# Reading an antibody interface, round by round

Our target was the molybdopterin synthase sulfur carrier subunit from Aeromicrobium: MTRIRLFAAARHSVGRAEFGLEELDLNDPTTVGAIIEALSGYAPGARRVLEGCSVLVDGERRSSGGRVEGAQTVDLLPPFAGG

Our starting binder was this antibody Fv: VH: QVQLVQSGAEVKKPGSSVKVSCKASGGSIRNYLNSWVRQAPGQGLEWMGGILLLLDRTNYAQKFQGRVTITADESTSTAYMELSSLRSEDTAVYYCARRAVFEEDGGLSVWGQGTTVTVSS VL: QSVLTQPPSVSEAPRQRVTISCSGSSSNFGLSEVNWYQQLPGKAPKLLIYYDDERASGVSDRFSGSKSGTSASLAISGLQSEDEADYYCAAVDVYTGREVFGGGTQLTVL

Predicted starting complex, target first:
């Protein structure tokens, strides 16, 4: 099961630290961009924070078009002070 | 529990540079935002910048852009802050502090002991 | 950069409650991560509150944080002489990752 983990401002803006990919009910093929779009609707102001996130798929940085099939984790990391 | 241990006090002349080190004892620095904060005598805290090796990113406060260089050496678990073209108003205690990227805790949760830098002629 | 305004000093009697304010000048303050730090005389700062209202590990529940609009507050209940310190708010801009500290508030318990 693919775990979507939100950290720092991403967690705070959405109000939740973790999702299962299946609970987002996305079409195949699932991409980083699709995950961001689905999460952006969870709370006011989340979109602006989530659009600034770096995304790691099993520890590898991927862009918006990056696929996530077979991944164990997807990590959303907002810009930090050293960003 | 990780500790941040900083290099010793320095006395510098105007126009010179200082490089302060910050070693993370018993841990890696890669997945932490390693930040630098200074405090002039009798004054408040002032963020200077930070480095996050995980994302290959360095960020500086606008006031210090061009005079500060923040680096890190993962093999020694040590972060560095170098401030150039020193002036008397750069006299301060320089702190390193860090924030975990992958943990729930936010904010600068671990602080070094501080390094006093005195700039005088 | 944003300016964070704190009162220079506050005082209150032992066992009472005090509130320290932190006002942002940016319309983005509501989206900023607000943290609070305690600095005892001669010591490095210590994190008290992160993400506006979350208590750091090992911090007494006498400390609480809140944020609304362009203002944040640190509340300390059951004041003790050990609470005499300087208190700083800090805001992290979620888009740039840059941080700014408030000017600090000196708390006297009298």
């Amino acid at each position: 099961m693919t775990r979507i983990r939100l950290f720092a401002a991403a967690r705070h803006s959405v109000g939740r630290a973790e999702f299962g990919l299946e609970e987002l009910d996305l079409n195949d093929p699932t991409t980083v961009g699709a995950i961001i779009e689905a999460l952006s609707g969870y709370a006011p102001g989340a979109r602006r924070v989530l659009e600034g996130c770096s995304v790691l798929v099993d520890g590898e940085r991927r862009s918006s078009g990056g696929r996530v099939e077979g991944a164990q984790t997807v990590d959303l990391l907002p810009p930090f002070a050293g960003g | 529990q990780v500790q941040l241990v900083q290099s010793g006090a320095e006395v510098k002349k105007p126009g010179s540079s200082v490089k302060v080190s910050c070693k993370a004892s018993g841990g890696s620095i890669r997945n932490y935002l390693n930040s630098w904060v200074r405090q002039a005598p009798g004054q408040g805290l002032e963020w200077m910048g930070g480095i996050l090796l995980l994302l290959d990113r360095t960020n500086y406060a606008q006031k210090f852009q061009g005079r500060v260089t923040i680096t890190a050496d993962e093999s020694t678990s040590t972060a560095y802050m170098e401030l150039s073209s020193l002036r008397s108003e750069d006299t301060a205690v320089y702190y390193c502090a860090r924030r975990a990227v992958f943990e729930e805790d936010g904010g600068l949760s671990v602080w070094g002991q501080g390094t006093t830098v005195t700039v005088s002629s | 950069q944003s300016v964070l305004t704190q009162p220079p000093s506050v005082s209150e009697a032992p066992r009472q409650r005090v509130t320290i304010s932190c006002s942002g000048s940016s319309s983005n303050f509501g989206l900023s991560e607000v943290n609070w730090y305690q600095q005892l005389p001669g010591k490095a700062p210590k994190l008290l509150i992160y993400y506006d209202d979350e208590r750091a590990s090992g911090v007494s529940d006498r400390f609480s944080g809140s944020k609304s609009g362009t203002s944040a507050s640190l509340a300390i209940s059951g004041l003790q002489s050990e609470d005499e310190a300087d208190y700083y708010c800090a805001a992290v801009d979620v888009y740039t990752g840059r941080e700014v500290f408030g000017g600090g508030t000196q708390l006297t318990v009298l």

The site combined a strand surface around Phe7, Leu56, Asp75 and Leu77, helical positions including Arg11, His12, Arg48 and Val49, and the tail from Pro79 to Gly83. Initially, the heavy chain covered the strands and Phe80, while the light chain met Ala8, Ala9, Arg11 and Arg48.

Numbering runs sequentially along each chain, and residues named without a heavy-chain or light-chain label belong to the target. Every structure and every effect on binding here was computed, a model's judgment of the interface with no measurement behind it.

## Round 1

We begin with heavy-chain F102W in CDR-H3 and light-chain G97A in CDR-L3, which together ranked far worse than the start. Heavy-chain Phe102 had lain against Phe7, Leu56, Asp75 and Leu77, while light-chain Gly97 skimmed the tail. The variant could not be placed reliably. Either enlargement might have crowded the site.

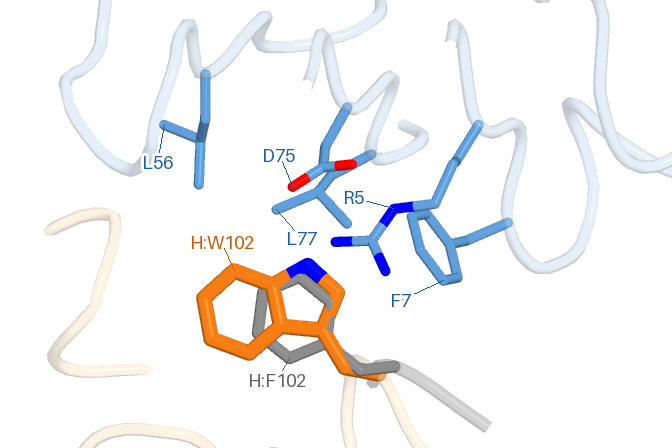
Heavy-chain F102W by Phe7, Leu56, Asp75 and Leu77, with the old side chain gray, the new one orange and target residues blue. Dashes in these pictures mark polar contacts in a single prediction; the description keeps to bonds found in a majority of the models.

## Round 2

Heavy-chain I51T in CDR-H2, paired with light-chain G97Y, scored level with the start. The tyrosine rested on Pro79, the threonine only grazed Gly82, and heavy-chain Phe102 lost Asp75. Evidently light-chain position 97 could accommodate a large ring, at least in this pairing. The starting design stayed.

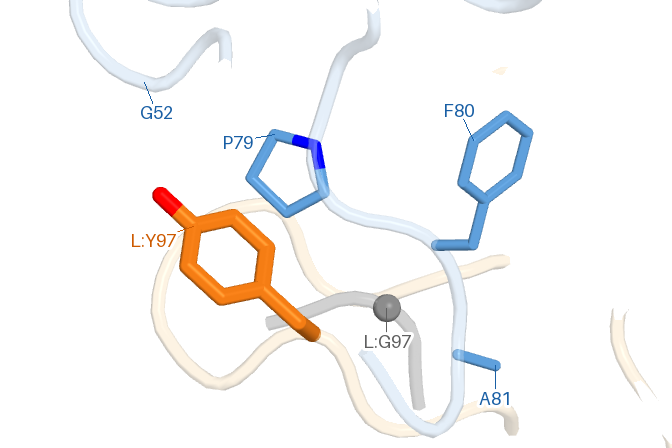
Light-chain G97Y near Pro79, Phe80 and Ala81.

## Round 3

For light-chain Y95W and G97P, both in CDR-L3, the predicted effect was negative. Tryptophan still leaned on Arg48 but lacked the tyrosine's hydrogen bond to it. Proline reached Phe80, while heavy-chain Arg99 left that ring. The lost bond or a stiffer loop could have been responsible.

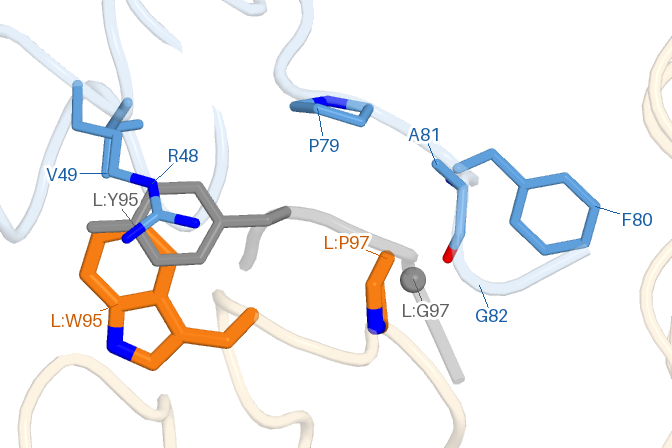
Light-chain G97P and Y95W with Arg48, Val49, Pro79 and Phe80.

## Round 4

Heavy-chain R57Q in CDR-H2, with E103S and E104D in CDR-H3, was predicted to stabilize the complex. Heavy-chain Arg57 had sat near Arg61, positive against positive. Glutamine removed that pairing and hydrogen-bonded to the backbone of Phe80 and Ala81, and heavy-chain Thr58 and Asn59 added backbone bonds to Ala81.

The new aspartate made a backbone hydrogen bond to Arg11, while the serine, like its predecessor, only brushed Phe7. Relieved repulsion is a plausible explanation, though no edit was isolated. All three were carried forward in the best design so far.

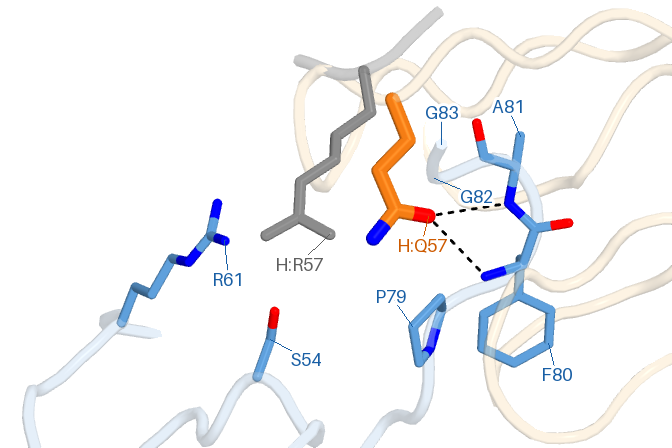
Heavy-chain R57Q beside Arg61, Phe80, Ala81 and Gly82.

## Round 5

With heavy-chain T58Y and F102Y plus light-chain T96M, the ranking hardly moved. Heavy-chain Tyr102 kept Phe7 and Leu77 and hydrogen-bonded to Asp75, but gave up Leu56. In CDR-H2, position 58 lost its backbone bond to Ala81, while the CDR-L3 methionine gained one to Gly82. These exchanges may have cancelled, and none was kept.

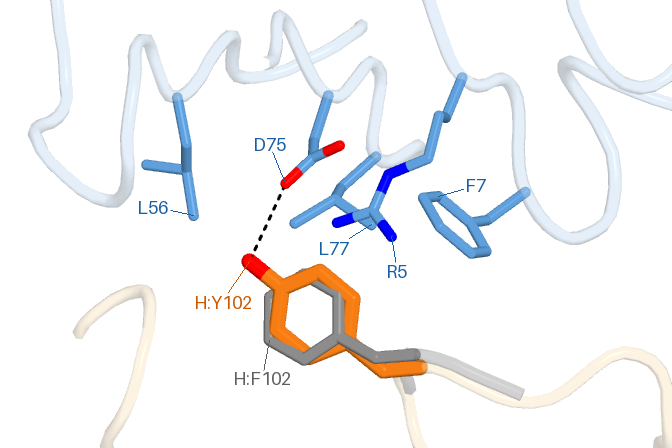
Heavy-chain F102Y among Phe7, Leu56, Asp75 and Leu77.

## Round 6

Heavy-chain Q57E and F102I scored below the best design so far. Glutamate formed a salt bridge with Arg61 but surrendered the glutamine's bonds to the tail backbone, as might be expected without an amide donor. Isoleucine held Phe7 and Leu77 while losing Leu56 and Asp75. So an attractive charge pair was not enough to carry this combination.

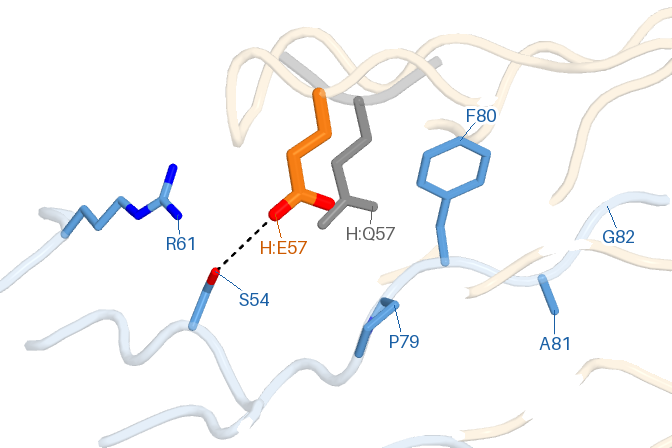
Heavy-chain Q57E with Arg61, Phe80 and Ala81.

## Round 7

The predicted effect of heavy-chain R99Y and S103K, both in CDR-H3, was neutral. Tyrosine took over the arginine's packing against Phe80, and lysine found no lasting partner. Light-chain hydrogen bonds to Ala9 and Arg48 appeared as heavy-chain Asp104 lost its bond to Arg11. A ring seemed an adequate substitute here, but neither edit was retained.

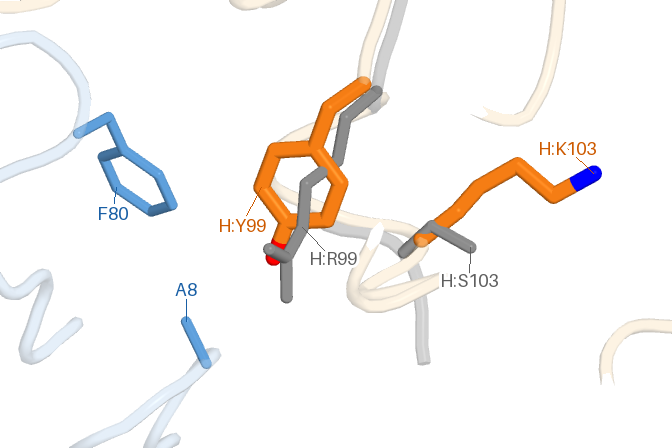
Heavy-chain R99Y and S103K, shown with Ala8 and Phe80.

## Round 8

Next came heavy-chain L55Y in CDR-H2 and light-chain Y95M, and the modelled interface deteriorated sharply. The leucine had fitted against Ser54 and Leu77, with a backbone bond to Arg61, and the light-chain tyrosine had covered Arg48 and Val49. No dependable binding arrangement emerged, so we cannot separate added bulk at one position from a lost ring at the other.

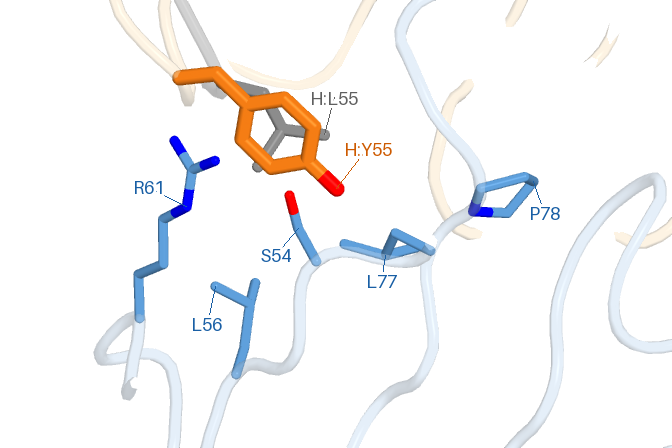
Heavy-chain L55Y near Ser54, Leu56, Arg61 and Leu77.

## Round 9

Heavy-chain L54E in CDR-H2, together with light-chain E33G in CDR-L1, ranked worse. Where the leucine had packed against Leu56, glutamate scarcely reached it, and nearby bonds to Ala81 disappeared. The light-chain position made only glancing contact before and after. A charge probably suited the hydrophobic Leu56 poorly, although the glycine may have contributed.

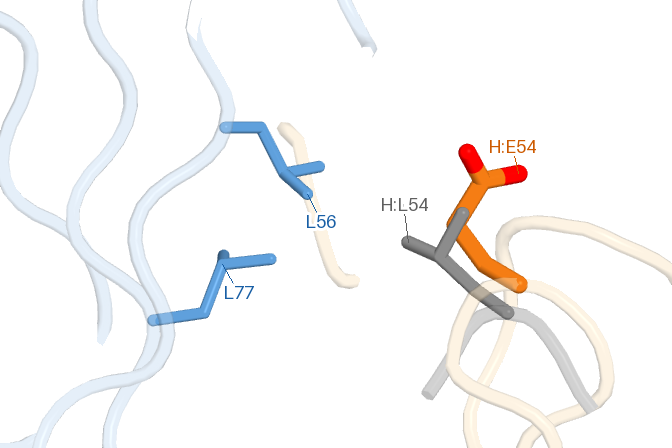
Heavy-chain L54E next to Leu56 and Leu77.

## Round 10

On its own, heavy-chain F102I was predicted to destabilize the complex. The binder shifted: isoleucine kept Leu56 and Leu77 and made a backbone bond to Arg5, but left Phe7 and Asp75. A new salt bridge from heavy-chain Asp104 to Arg5 did not compensate. This suggests that a flat ring spanned the strands better than a branched chain, which could also account for round 6.

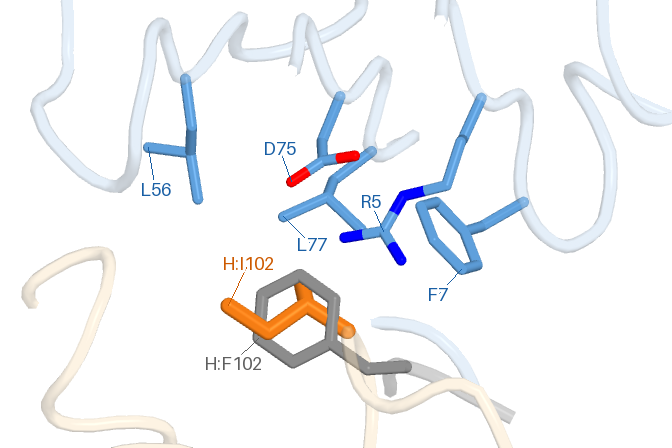
Heavy-chain F102I with Arg5, Phe7, Leu56, Asp75 and Leu77.

## Round 11

With heavy-chain G106T in CDR-H3 and light-chain E99V in CDR-L3, the modelled interface improved. Neither position had held a steady contact. Now threonine grazed Ala8 and valine packed against Gly83, as did heavy-chain Leu33. Heavy-chain Gln57 and Asn59 settled on Phe80, although some bonds to Ala81 were lost.

Gly83 ends the target chain, so removing an acid near its terminal carboxylate may have helped, but the credit belongs to the pair. Both edits joined the best design so far.

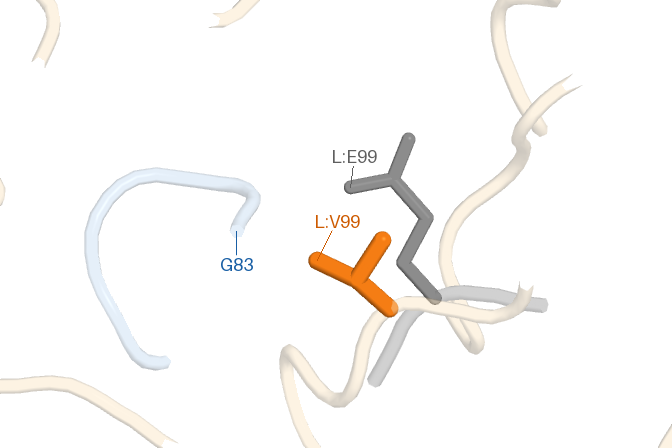
Light-chain E99V beside Gly83.

## Round 12

Light-chain G97E alone scored far below the best design so far. Glycine had lightly touched Pro79, Phe80 and Gly83. Glutamate pressed on Pro79, the binder moved, and heavy-chain Gln57 and Arg99 lost their bonds to the tail backbone. Since tyrosine had been tolerated here, charge beside this largely nonpolar tail is a likelier cause than size.

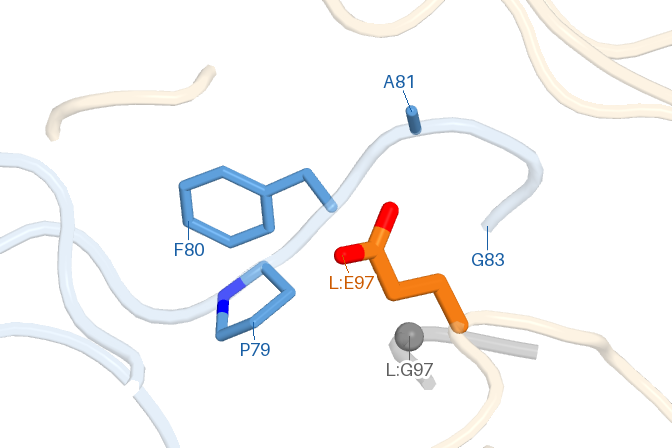
Light-chain G97E with Pro79, Phe80, Ala81 and Gly83.

## Round 13

Heavy-chain T58S with light-chain G30V and Y95F ranked about even with the best design so far. Phenylalanine kept Arg48 and added Val49, suggesting that the hydroxyl was dispensable. The CDR-L1 valine lost the glycine's backbone bond to His12, and the serine stayed at the fringe of Phe80, like the threonine before it. These edits were set aside.

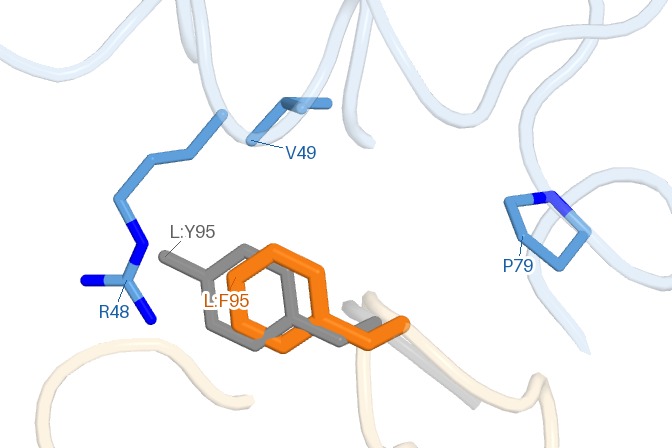
Light-chain Y95F near Arg48, Val49 and Pro79.

## Round 14

Combining heavy-chain I51T and T106D with light-chain Y95D had a negative predicted effect. The light-chain aspartate traded ring packing on Arg48 for a salt bridge, and neighbouring light-chain Val94 lost Ala9. Both heavy-chain positions remained peripheral. Perhaps an exposed salt bridge was worth less than the ring, though the other edits cloud that inference.

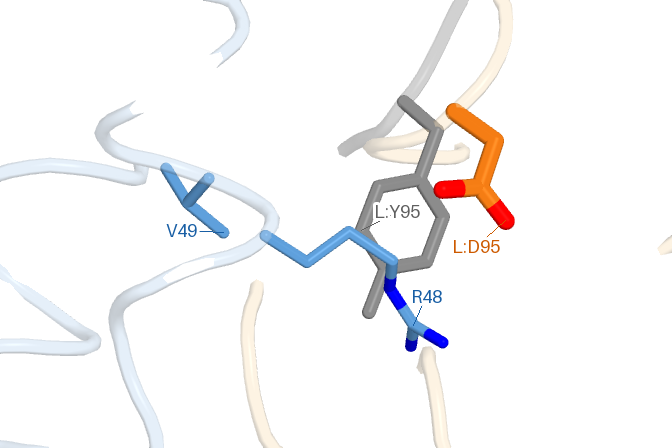
Light-chain Y95D with Arg48 and Val49.

## Round 15

Heavy-chain R99P and light-chain Y51F, in CDR-L2, were predicted to destabilize the complex severely. By now heavy-chain Arg99 was hydrogen-bonding to the Ala81 backbone, while light-chain Tyr51 bonded to Arg11 and lay against it and His12. Neither replacement could supply those bonds, and proline might also have distorted CDR-H3. The variant's placement was too uncertain to tell which mattered.

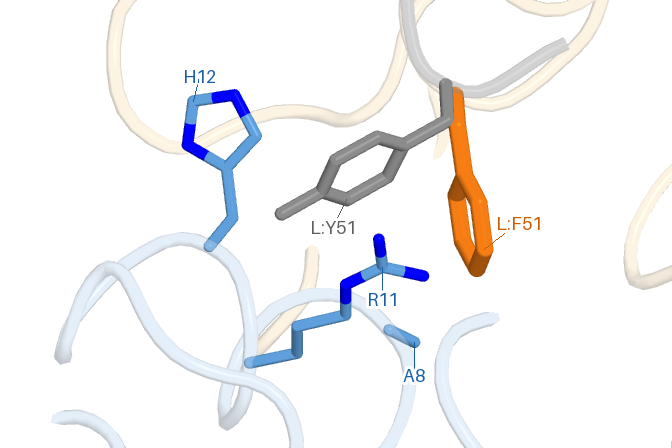
Light-chain Y51F with Ala8, Arg11 and His12, the variant laid onto the earlier design's pose.

## Round 16

A single CDR-H3 edit, heavy-chain V101F, ranked far worse. Valine had touched both Leu77 and Ala81, whereas phenylalanine kept only Leu77. Heavy-chain Leu33 also lost Gly83, and heavy-chain Gln57 moved from Phe80 to Ser54. The ring was probably too large for the space between strand and tail.

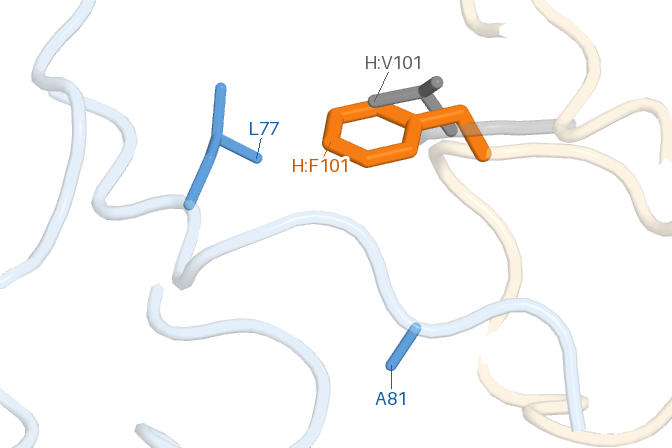
Heavy-chain V101F with Leu77 and Ala81.

## Round 17

Light-chain V92A, in CDR-L3, scored above the best design so far and replaced it. Valine had packed against Gly82 and Gly83, which alanine only skimmed. The gains came elsewhere: light-chain Leu31 and Tyr51 formed hydrogen bonds with His12, and light-chain Val94 reached Val49, though light-chain Glu33 left His12. Trimming the side chain may have let the light chain settle against the helices.

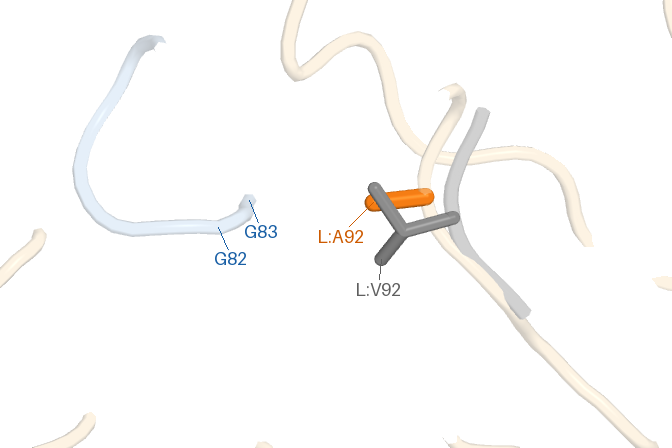
Light-chain V92A beside Gly82 and Gly83.

## Round 18

Light-chain G97E returned on this new background, and the modelled interface deteriorated badly. Glutamate barely met Pro79 and Phe80, yet the binder shifted again. Heavy-chain Leu33 lost Gly83, heavy-chain Val101 lost Ala81, and light-chain Leu31 lost its bond to His12. The repeat strengthened the inference that an acid was unwelcome beside the tail.

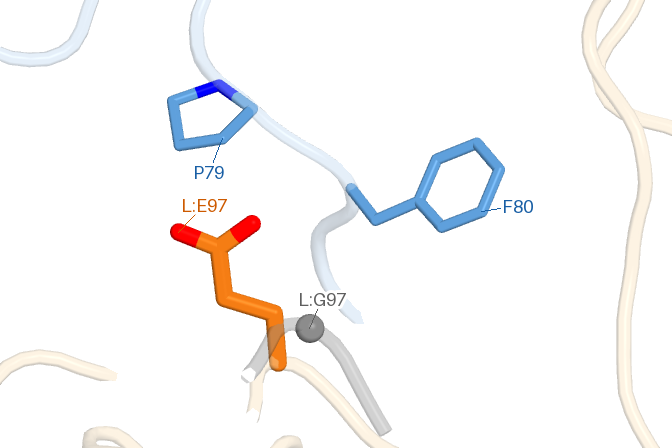
Light-chain G97E with Pro79 and Phe80, the old binder laid onto the new pose.

## What the predictions favor

The best design overall came from round 17, carrying heavy-chain R57Q, E103S, E104D and G106T with light-chain V92A and E99V. It ranked far better than the start, and its interface was predicted with confidence.

Here is its sequence: VH: QVQLVQSGAEVKKPGSSVKVSCKASGGSIRNYLNSWVRQAPGQGLEWMGGILLLLDQTNYAQKFQGRVTITADESTSTAYMELSSLRSEDTAVYYCARRAVFSDDTGLSVWGQGTTVTVSS VL: QSVLTQPPSVSEAPRQRVTISCSGSSSNFGLSEVNWYQQLPGKAPKLLIYYDDERASGVSDRFSGSKSGTSASLAISGLQSEDEADYYCAAADVYTGRVVFGGGTQLTVL

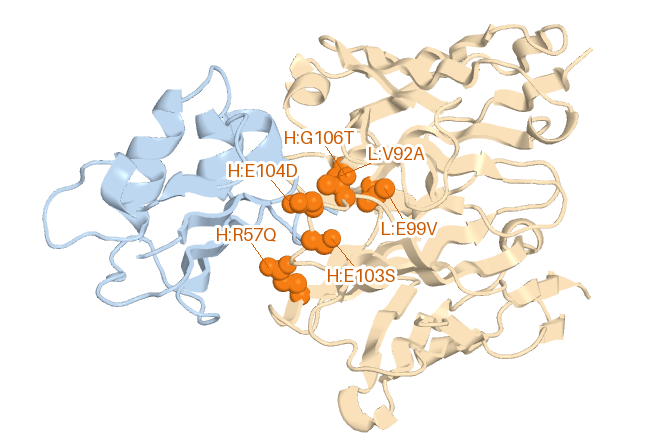
The whole final complex, with the target pale blue, the binder pale orange and side chains that differ from the start as orange spheres.

On the strands, the predictions favor phenylalanine at heavy-chain 102, with tyrosine apparently tolerated, and a compact valine at heavy-chain 101. The best design also kept leucines at heavy-chain 54 and 55.

Around the tail, they favor enclosing Phe80 with heavy-chain Leu33, Leu52, Asn59 and a neutral Gln57, while heavy-chain Arg99 bonds to the Ala81 backbone. Small nonpolar side chains at light-chain 92 and 99 suited the tail's end. Along the helices, the preferred arrangement had heavy-chain Asp104 paired with Arg11, light-chain Tyr51 bonding to Arg11 and His12, and tyrosine or phenylalanine at light-chain 95 against Arg48. Many of these preferences rest on combined edits and remain tentative.

The clearest things to avoid, each tested alone, were glutamate at light-chain 97, phenylalanine at heavy-chain 101 and isoleucine at heavy-chain 102. For this target, the predictions favor closely fitted side chains and room for the tail over extra bulk or an added salt bridge.